# Shaping a nanobody against a flavin reductase family protein

The target is a flavin reductase family protein from Actinophytocola sp., and the sequence used here may be just one domain of it. The site combines a loop leading into a strand with neighbouring tryptophans, a helical stretch, and further strand residues nearby.

Target sequence: MTSTVLTTVDREGWWWACPATSVASLSVSAGQRLLAISIAPDAAGRDTFATADALAIHVLGPEQEALADHFARHPTDFDTAQSAHGLRVECGFEAVPLLADVASRLECRRVNVLTVDEKVVLLAKVVRSHPAPLLRQAS

Starting nanobody: QVQLVESGGGLVQPGRSLRLSCAASGYSFSILTMAWYRQAPGKQRELVASINNKGNTRYADSVKGRFTISRDNGKNTVYLQMNSLKPEDTAVYYCNVNLSDYWGQGTQVTVSS

In silico complex, binder last:
């Protein structure tokens, strides 16, 4: 079982993270990869992700479920994520915080938001895949 | 090589002020946030103040109104102005950049009558 955690930065420059309920590939054409990303209706960061222009999607390793649980409850508490779970942050596209030491990461530009009742689905184009782990044999 | 050098600590009487500095060198990546933490003996390290790359700040409740964080992006330096110091502020103060694994040795602040 793998957990997926989204990150973004709000208009004031503060970092947000929350789990995604699903990530689906919608199309791949002409070097574009379009994704649909679902966020739980009661997620504390829902509205922040719905208004942000950029985000990152992180596939966590199997031993990182506690990190996903942490951000489900505490979407802005990166300090406890570092001290309790060893989180490190790197600078991403548009100043989005990237989680280090995860299984894979996608940096995205949000292109639309679908809201039905309180359910939010982000439509996003992939702008960068990180890390590229199998292309580097020593790191 | 990444280095964080904290300075400005010392022994002061309650009600006095100190200004801490932290110079960050050796970074080859963008510095998004800079922060001060403190750790008193027998306690966990706690966030004191942070400043993001837009200049917006956050403070622990125990220091609001007394401490001011600021940054100089040209020098990759973060400052902590500590006014109206109390014995409870006694701790080793550390800075950190982007929640990195790199920590300096810290600077001791002791507030004692």
């Amino acid at each position: 079982m793998t957990s997926t955690v989204l990150t973004t930065v709000d208009r004031e420059g503060w970092w947000w993270a929350c789990p995604a309920t699903s990530v689906a590939s919608l199309s791949v054409s002409a070097g574009q990869r379009l994704l649909a990303i679902s966020i739980a209706p009661d997620a504390a960061g829902r509205d922040t992700f719905a208004t942000a222009d950029a985000l990152a999607i992180h596939v966590l390793g199997p031993e990182q479920e506690a990190l996903a649980d942490h951000f489900a409850r505490h979407p802005t508490d990166f300090d406890t994520a570092q001290s309790a779970h060893g989180l490190r942050v790197e600078c991403g596209f548009e100043a989005v915080p990237l989680l280090a030491d995860v299984a894979s990461r996608l940096e995205c530009r949000r292109v639309n938001v679908l809201t039905v009742d309180e359910k939010v689905v982000l439509l996003a184009k992939v702008v960068r895949s990180h890390p590229a782990p199998l292309l580097r044999q020593a790191s | 090589q990444v280095q964080l050098v904290e300075s400005g600590g010392g022994l002061v009487q309650p009600g006095r002020s100190l200004r801490l500095s932290c110079a960050a060198s050796g970074y080859s990546f963008s510095i998004l946030t800079m922060a001060w933490y403190r750790q008193a003996p027998g306690k966990q390290r706690e966030l004191v103040a942070s400043i993001n790359n837009k200049g917006n700040t956050r403070y622990a409740d125990s220091v609001k109104g007394r401490f001011t964080i600021s940054r100089d992006n040209g020098k990759n330096t973060v400052y902590l102005q500590m006014n109206s110091l109390k014995p409870e502020d006694t701790a080793v103060y550390y800075c950190n950049v982007n929640l990195s694994d790199y920590w300096g040795q810290g600077t001791q602040v002791t507030v004692s009558s």

At the outset, the nanobody's CDR2 hydrogen-bonds to the backbone of target Arg11, Glu12 and Gly13 and rests against Trp14. CDR1 covers target Trp15, Cys91 and Ala95. CDR3 reaches target Trp15, Arg88, Val89 and the helical Phe78, Asp79 and Gln82, while the nanobody's framework residues Tyr37 and Leu47 meet target Asp79.

Every verdict on binding comes from a predicted score for the interface, and the structures too are computed rather than measured. Each step mutates the baseline, meaning the best design so far.

## Step 1: T33I/N53F

T33I/N53F is superior to the starting design by the score and becomes the baseline. In CDR1, Thr33 touched only target Trp15, whereas isoleucine spans Trp14 and Trp15. In CDR2, Asn53 merely grazed target Ala95, whereas phenylalanine lies against Val9, Gly13 and Ala95. Binder Ser50 also picks up target Trp14. Covering nonpolar surface with nonpolar side chains probably helps, though the credit cannot be divided between the mutations.

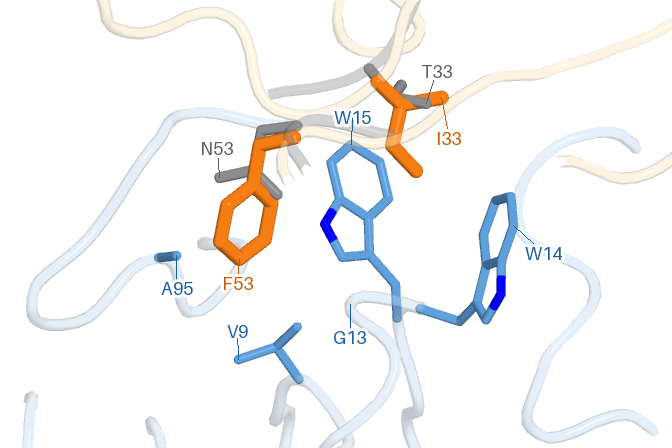
N53F and T33I beside target Val9, Gly13, Trp14, Trp15 and Ala95, with old side chains gray, new ones orange and target residues blue. In every panel, a dashed line is a polar contact in that particular model; a bond that most other predictions lack is treated as absent in the text.

## Step 2: S30Y/I33L

With S30Y/I33L the score is about level, so the baseline stays. Tyrosine at CDR1 position 30 makes fuller contact with target Cys91 than serine did. Binder Leu33 keeps target Trp15 but gives up Trp14, which binder Ser50 also loses. A gain and a loss may be cancelling.

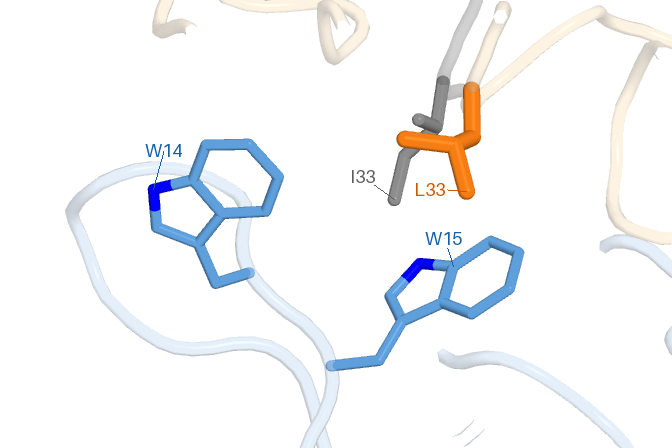
I33L with target Trp14 and Trp15.

## Step 3: L32M/I33L/N52S/D101N

The score rates L32M/I33L/N52S/D101N inferior, and it is dropped. Met32 and Leu33 in CDR1 keep their predecessors' partners. In CDR2, the shorter Ser52 retains the hydrogen bond to the backbone of target Glu12 but not to Gly13. In CDR3, neutral Asn101 still touches target Arg88, without the salt bridge. Binder Phe53 and Lys54 also slip off target Val9 and Gly13, respectively. Any of these losses could contribute.

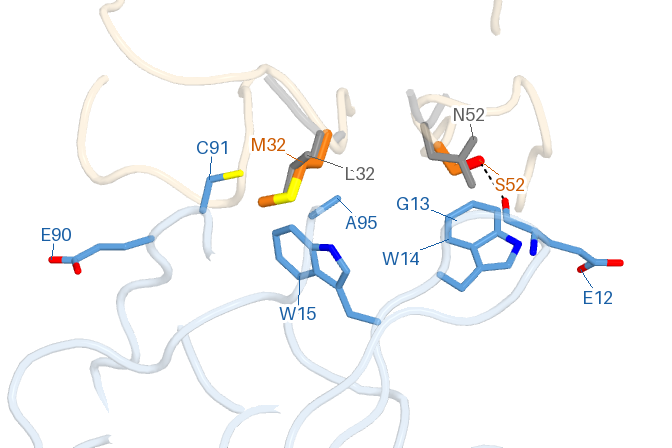
L32M and N52S among target Glu12, Gly13, Trp14, Trp15, Cys91 and Ala95.

## Step 4: S50G/N52D/N56L/R58L

S50G/N52D/N56L/R58L is far inferior by the score, and the variant cannot be placed reliably on the target. Each of these CDR2 residues lay against target Trp14, and binder Asn52 and Asn56 also bonded to the target backbone. Aspartate and leucine lack the amide's hydrogen-bond donor, and the mutations make CDR2 more negative near target Glu12. Both are plausible costs.

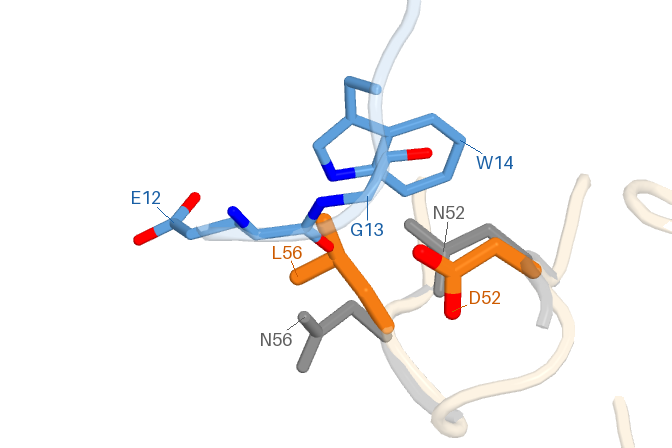
N52D and N56L laid onto the earlier design's pose, near target Glu12, Gly13 and Trp14.

## Step 5: L32F/I33Y/N52T/L99A

By the score, L32F/I33Y/N52T/L99A is markedly inferior. In CDR3, Leu99 contacted target Phe78, Asp79 and Gln82, with a backbone hydrogen bond to the last, while alanine touches only Trp15. Binder Phe32 loses target Trp15, although binder Tyr33 keeps both tryptophans. Binder Thr52 bonds to target Glu12 but no longer to Gly13, and binder Phe53 and Lys54 again leave target Val9 and Gly13. Withdrawal from the helix is a likely cost, but it is not isolated here.

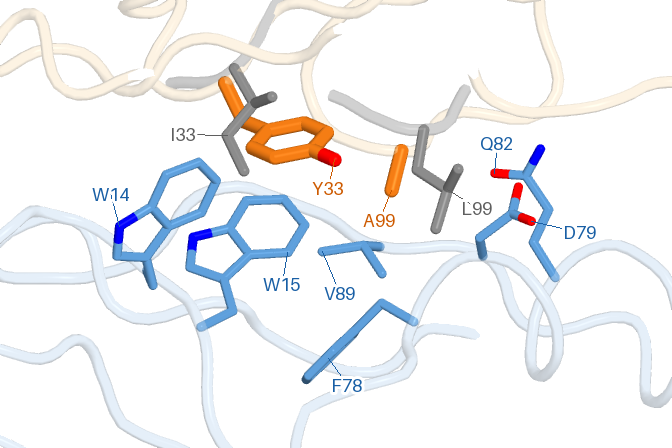
L99A and I33Y with target Trp14, Trp15, Phe78, Asp79, Gln82 and Val89.

## Step 6: N52G/F53Y/R58L/D101P

N52G/F53Y/R58L/D101P proves far inferior by the score and yields no trustworthy complex. Glycine removes the CDR2 amide that bonded to target Glu12 and Gly13, tyrosine adds a hydroxyl near target Val9 and Ala95, and leucine replaces the arginine lying on target Trp14. In CDR3, proline removes the charge paired with target Arg88 and restricts the backbone. Which matters most is unresolved.

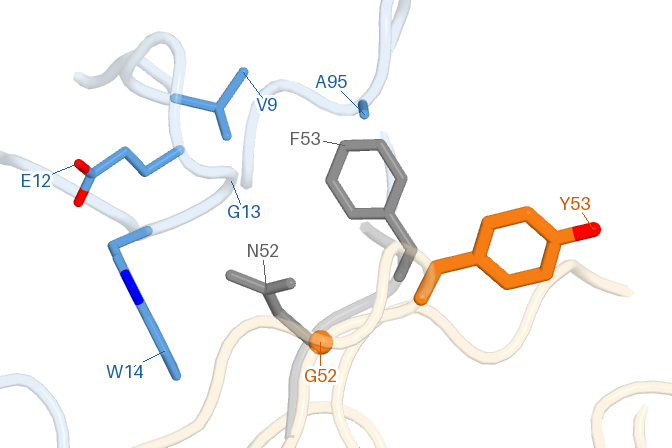
N52G and F53Y laid onto the earlier design's pose, with target Val9, Glu12, Gly13, Trp14 and Ala95.

## Step 7: L32Y

L32Y scores on a par with the baseline and is not kept. Like leucine, the CDR1 tyrosine meets target Trp15, Cys91 and Ala95. Binder Phe29 gains target Cys91, while binder Phe53 loses target Val9. The position apparently has room for a ring without profiting from it.

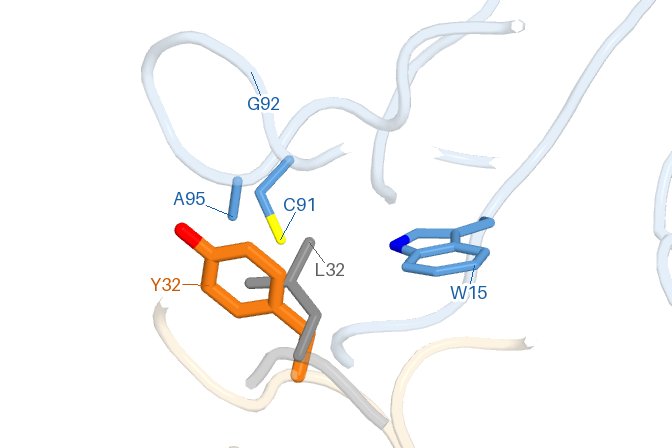
L32Y beside target Trp15, Cys91, Gly92 and Ala95.

## Step 8: N56W

N56W alone makes the design far inferior by the score. Asn56 in CDR2 bonded to the backbone of target Glu12 and rested against Trp14, but with tryptophan there is no dependable placement. The likely reading is that a bulky indole cannot fit where a small polar group approaches the target's main chain.

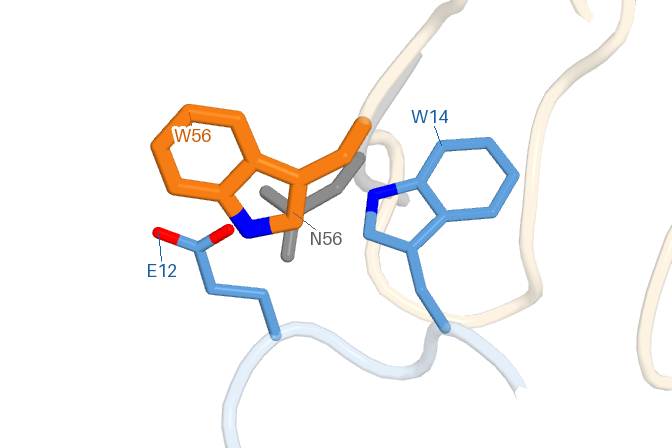
N56W with target Glu12 and Trp14.

## Step 9: N98M

The score puts N98M a long way below the baseline. Asn98 in CDR3 only skimmed target Trp15 and Val89. Methionine settles against target Trp15 and Asp79, while binder Leu32 loses target Ala95. These contacts do not explain so large a drop, and they show that more contact at the mutated residue need not improve a design.

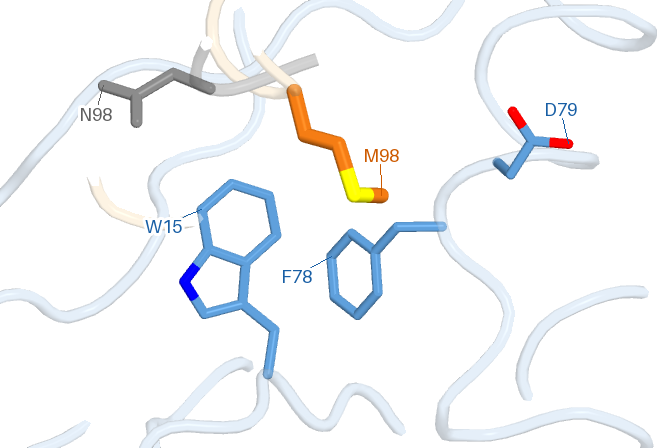
N98M near target Trp15, Phe78 and Asp79.

## Step 10: I33T/N52S/F53N/L99F

I33T/N52S/F53N/L99F is greatly inferior by the score, with no reliable model of the complex. It reverses the nonpolar mutations of step 1, shortens the CDR2 side chain that bonded to target Glu12 and Gly13, and enlarges the CDR3 residue facing the target helix. Undoing the earlier gain probably hurts, and the other mutations cannot be judged separately.

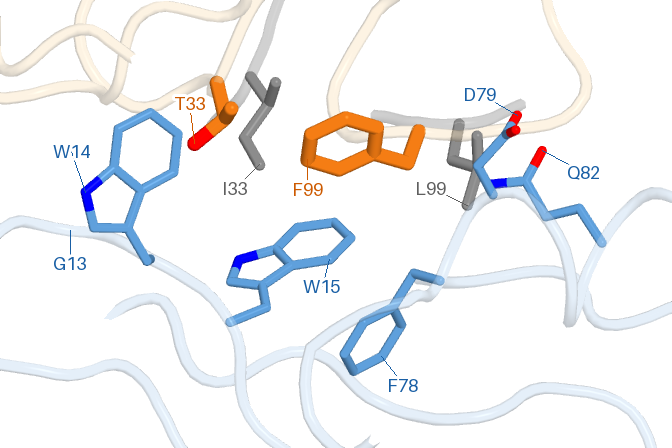
L99F and I33T with target Gly13, Trp14, Trp15, Phe78, Asp79 and Gln82.

## Step 11: L99V

L99V comes out superior by the score and is carried forward. The CDR3 valine keeps target Phe78, Asp79 and Gln82 and adds Trp15. The backbone hydrogen bonds from binder residues 99 and 100 to target Gln82 disappear. This suggests that a good nonpolar fit between target Trp15 and Phe78 is worth more than those bonds.

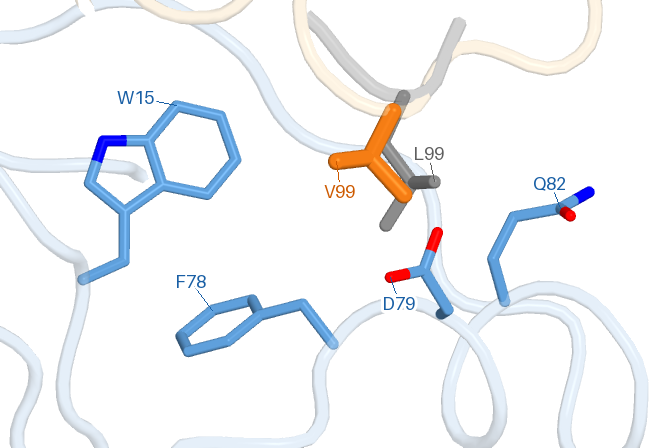
L99V among target Trp15, Phe78, Asp79 and Gln82.

## Step 12: F53I/T57L

F53I/T57L is inferior by a wide margin in the score. Phe53 in CDR2 covered target Val9, Gly13 and Ala95, but isoleucine finds no consistent partner. Binder position 57 hardly reaches target Trp14 with either side chain. Losing the ring is therefore the likelier cause, which would mean that reach and shape matter here as well as hydrophobicity.

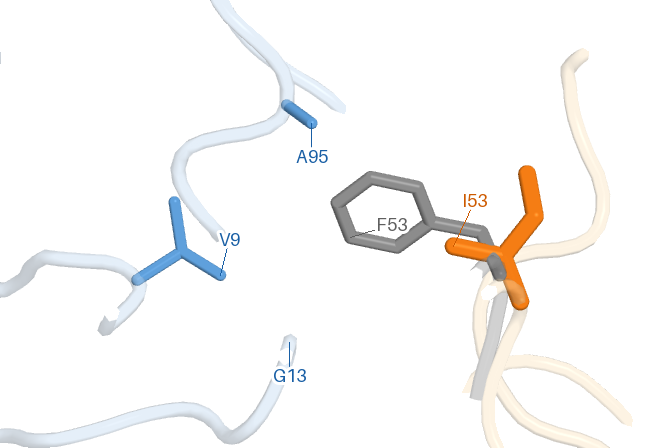
F53I with target Val9, Gly13 and Ala95.

## Step 13: N52T/N56S/V99F/D101N

The score finds N52T/N56S/V99F/D101N superior, making it the new baseline. In CDR2, Thr52 keeps the bond to the backbone of target Glu12, loses the one to Gly13, and sits against Glu12, Gly13 and Trp14. Where binder Asn56 bonded to the target backbone, serine hydrogen-bonds to both Glu12 and Trp14. In CDR3, Phe99 holds target Trp15, Phe78 and Asp79 but releases Gln82, and position 101 is marginal before and after. Binder Phe53 and Lys54 lose target Gly13.

The new polar fit or the aromatic packing could be responsible. N52T, D101N and Phe99 all appeared in inferior combinations, so a group's result says little about each member.

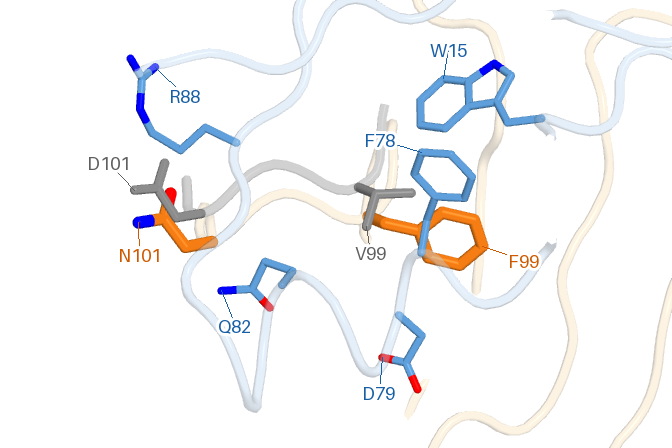
V99F and D101N beside target Trp15, Phe78, Asp79, Gln82 and Arg88.

## Step 14: I51L/R58Q/F99I/S100G

I51L/R58Q/F99I/S100G is far inferior by the score, and its position on the target is uncertain. Binder Ile51 and Ser100 scarcely touched the target, though replacing them could alter loop shape or flexibility. The more direct changes remove binder Arg58 from target Trp14 and the ring of binder Phe99 from target Trp15, Phe78 and Asp79. Since leucine and valine both serve at 99, loss of that ring alone is an unconvincing explanation.

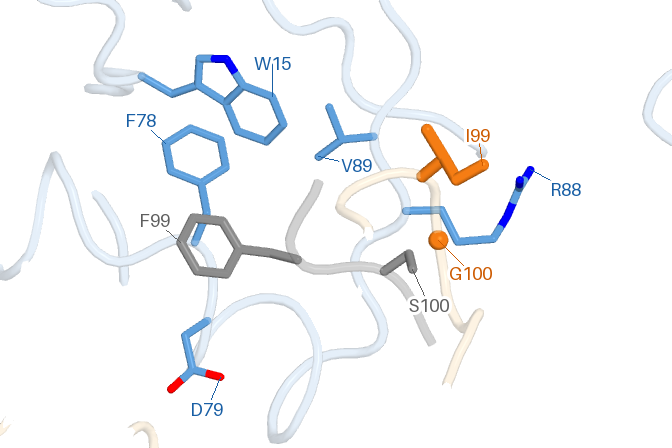
F99I and S100G laid onto the earlier design's pose, with target Trp15, Phe78, Asp79, Arg88 and Val89.

## Step 15: L32V/S50N

L32V/S50N leaves the score essentially unchanged, and the baseline stands. The smaller Val32 in CDR1 keeps target Trp15 and Ala95 but loses Cys91. Asn50 in CDR2 touches target Trp14 as serine did, and binder Phe53 regains target Gly13. Both positions seem to tolerate modest changes.

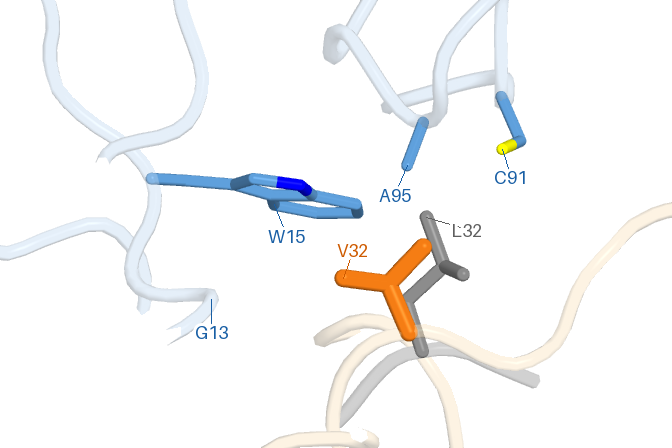
L32V near target Gly13, Trp15, Cys91 and Ala95.

## Step 16: K54L

With K54L, the design is inferior by the score. Lys54 in CDR2 bonded to the backbone of target Arg11 and lay along Arg11 and Glu12, whereas leucine retains only the Glu12 contact. CDR1 changes too: binder Ile31 gains target Cys91, but binder Leu32 loses target Trp15, Cys91 and Ala95. The lysine's polar tip may help set how the whole nanobody sits.

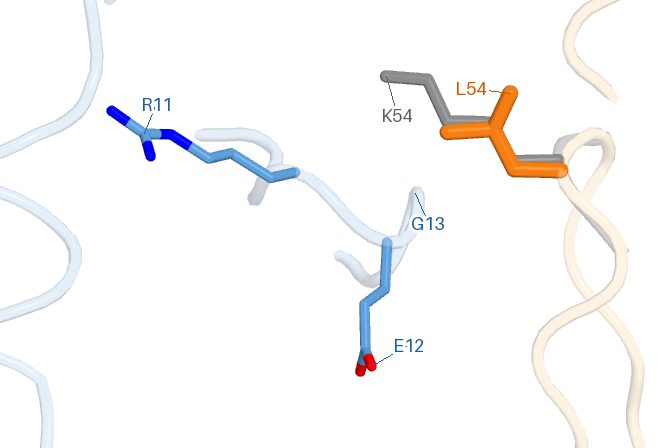
K54L with target Arg11, Glu12 and Gly13.

## Step 17: I33T/F53W/R58Y/S100V

I33T/F53W/R58Y/S100V is much inferior by the score and is discarded, with no credible complex to inspect. Threonine returns polarity to the CDR1 position covering target Trp14 and Trp15. In CDR2, tryptophan enlarges the ring at target Ala95 and tyrosine replaces the arginine at target Trp14, while CDR3 gains a branched residue near target Gln82. Lost packing and crowding are both possible.

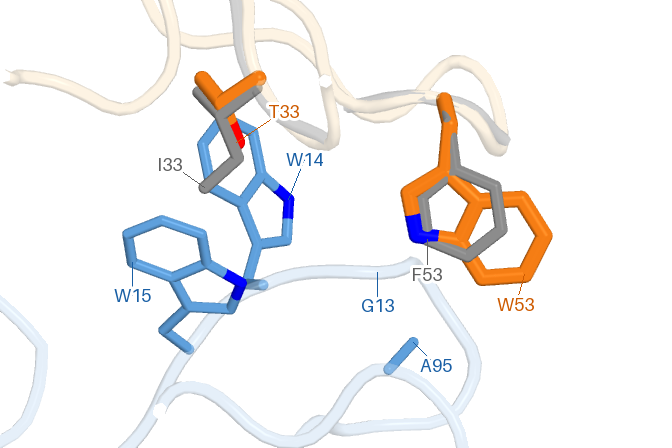
I33T and F53W laid onto the earlier design's pose, beside target Gly13, Trp14, Trp15 and Ala95.

## The resulting design: T33I/N52T/N53F/N56S/L99F/D101N

The best design is the one from step 13, built on steps 1 and 11. It is far superior to the start by the score, and its interface is predicted with confidence.

Final sequence: QVQLVESGGGLVQPGRSLRLSCAASGYSFSILIMAWYRQAPGKQRELVASITFKGSTRYADSVKGRFTISRDNGKNTVYLQMNSLKPEDTAVYYCNVNFSNYWGQGTQVTVSS

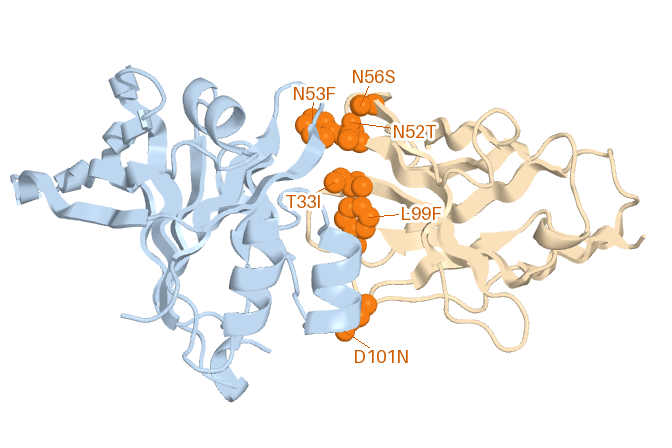
The whole final complex, with the target pale blue, the binder pale orange and side chains that differ from the start as orange spheres.

## What this target wants

The predictions favor nonpolar cover around the target's tryptophans. On the binder, that means isoleucine at 33 across target Trp14 and Trp15, phenylalanine at 53 against target Ala95, and a hydrophobic residue at 99 against target Trp15 and Phe78. Valine improves on leucine there, and phenylalanine serves in the best combination. Binder position 32 is more permissive, accepting leucine, tyrosine or, alongside S50N, valine.

Along target Arg11 to Trp14, the predictions favor CDR2 side chains that can hydrogen-bond: small polar ones at 52 and 56, best as threonine and serine together, and lysine at 54. Binder Arg58 on target Trp14 looks worth keeping, since every variant replacing it fares badly, although all carry other mutations. Framework Tyr37 and Leu47 remain against target Asp79 but are untested, and the best design does without the salt bridge to target Arg88.

The clearest things to avoid for predicted binding are tryptophan at binder position 56, methionine at 98 and leucine at 54, each harmful on its own. Replacing binder Phe53 or shrinking 99 to alanine also looks unfavorable, on the weaker evidence of combined mutations.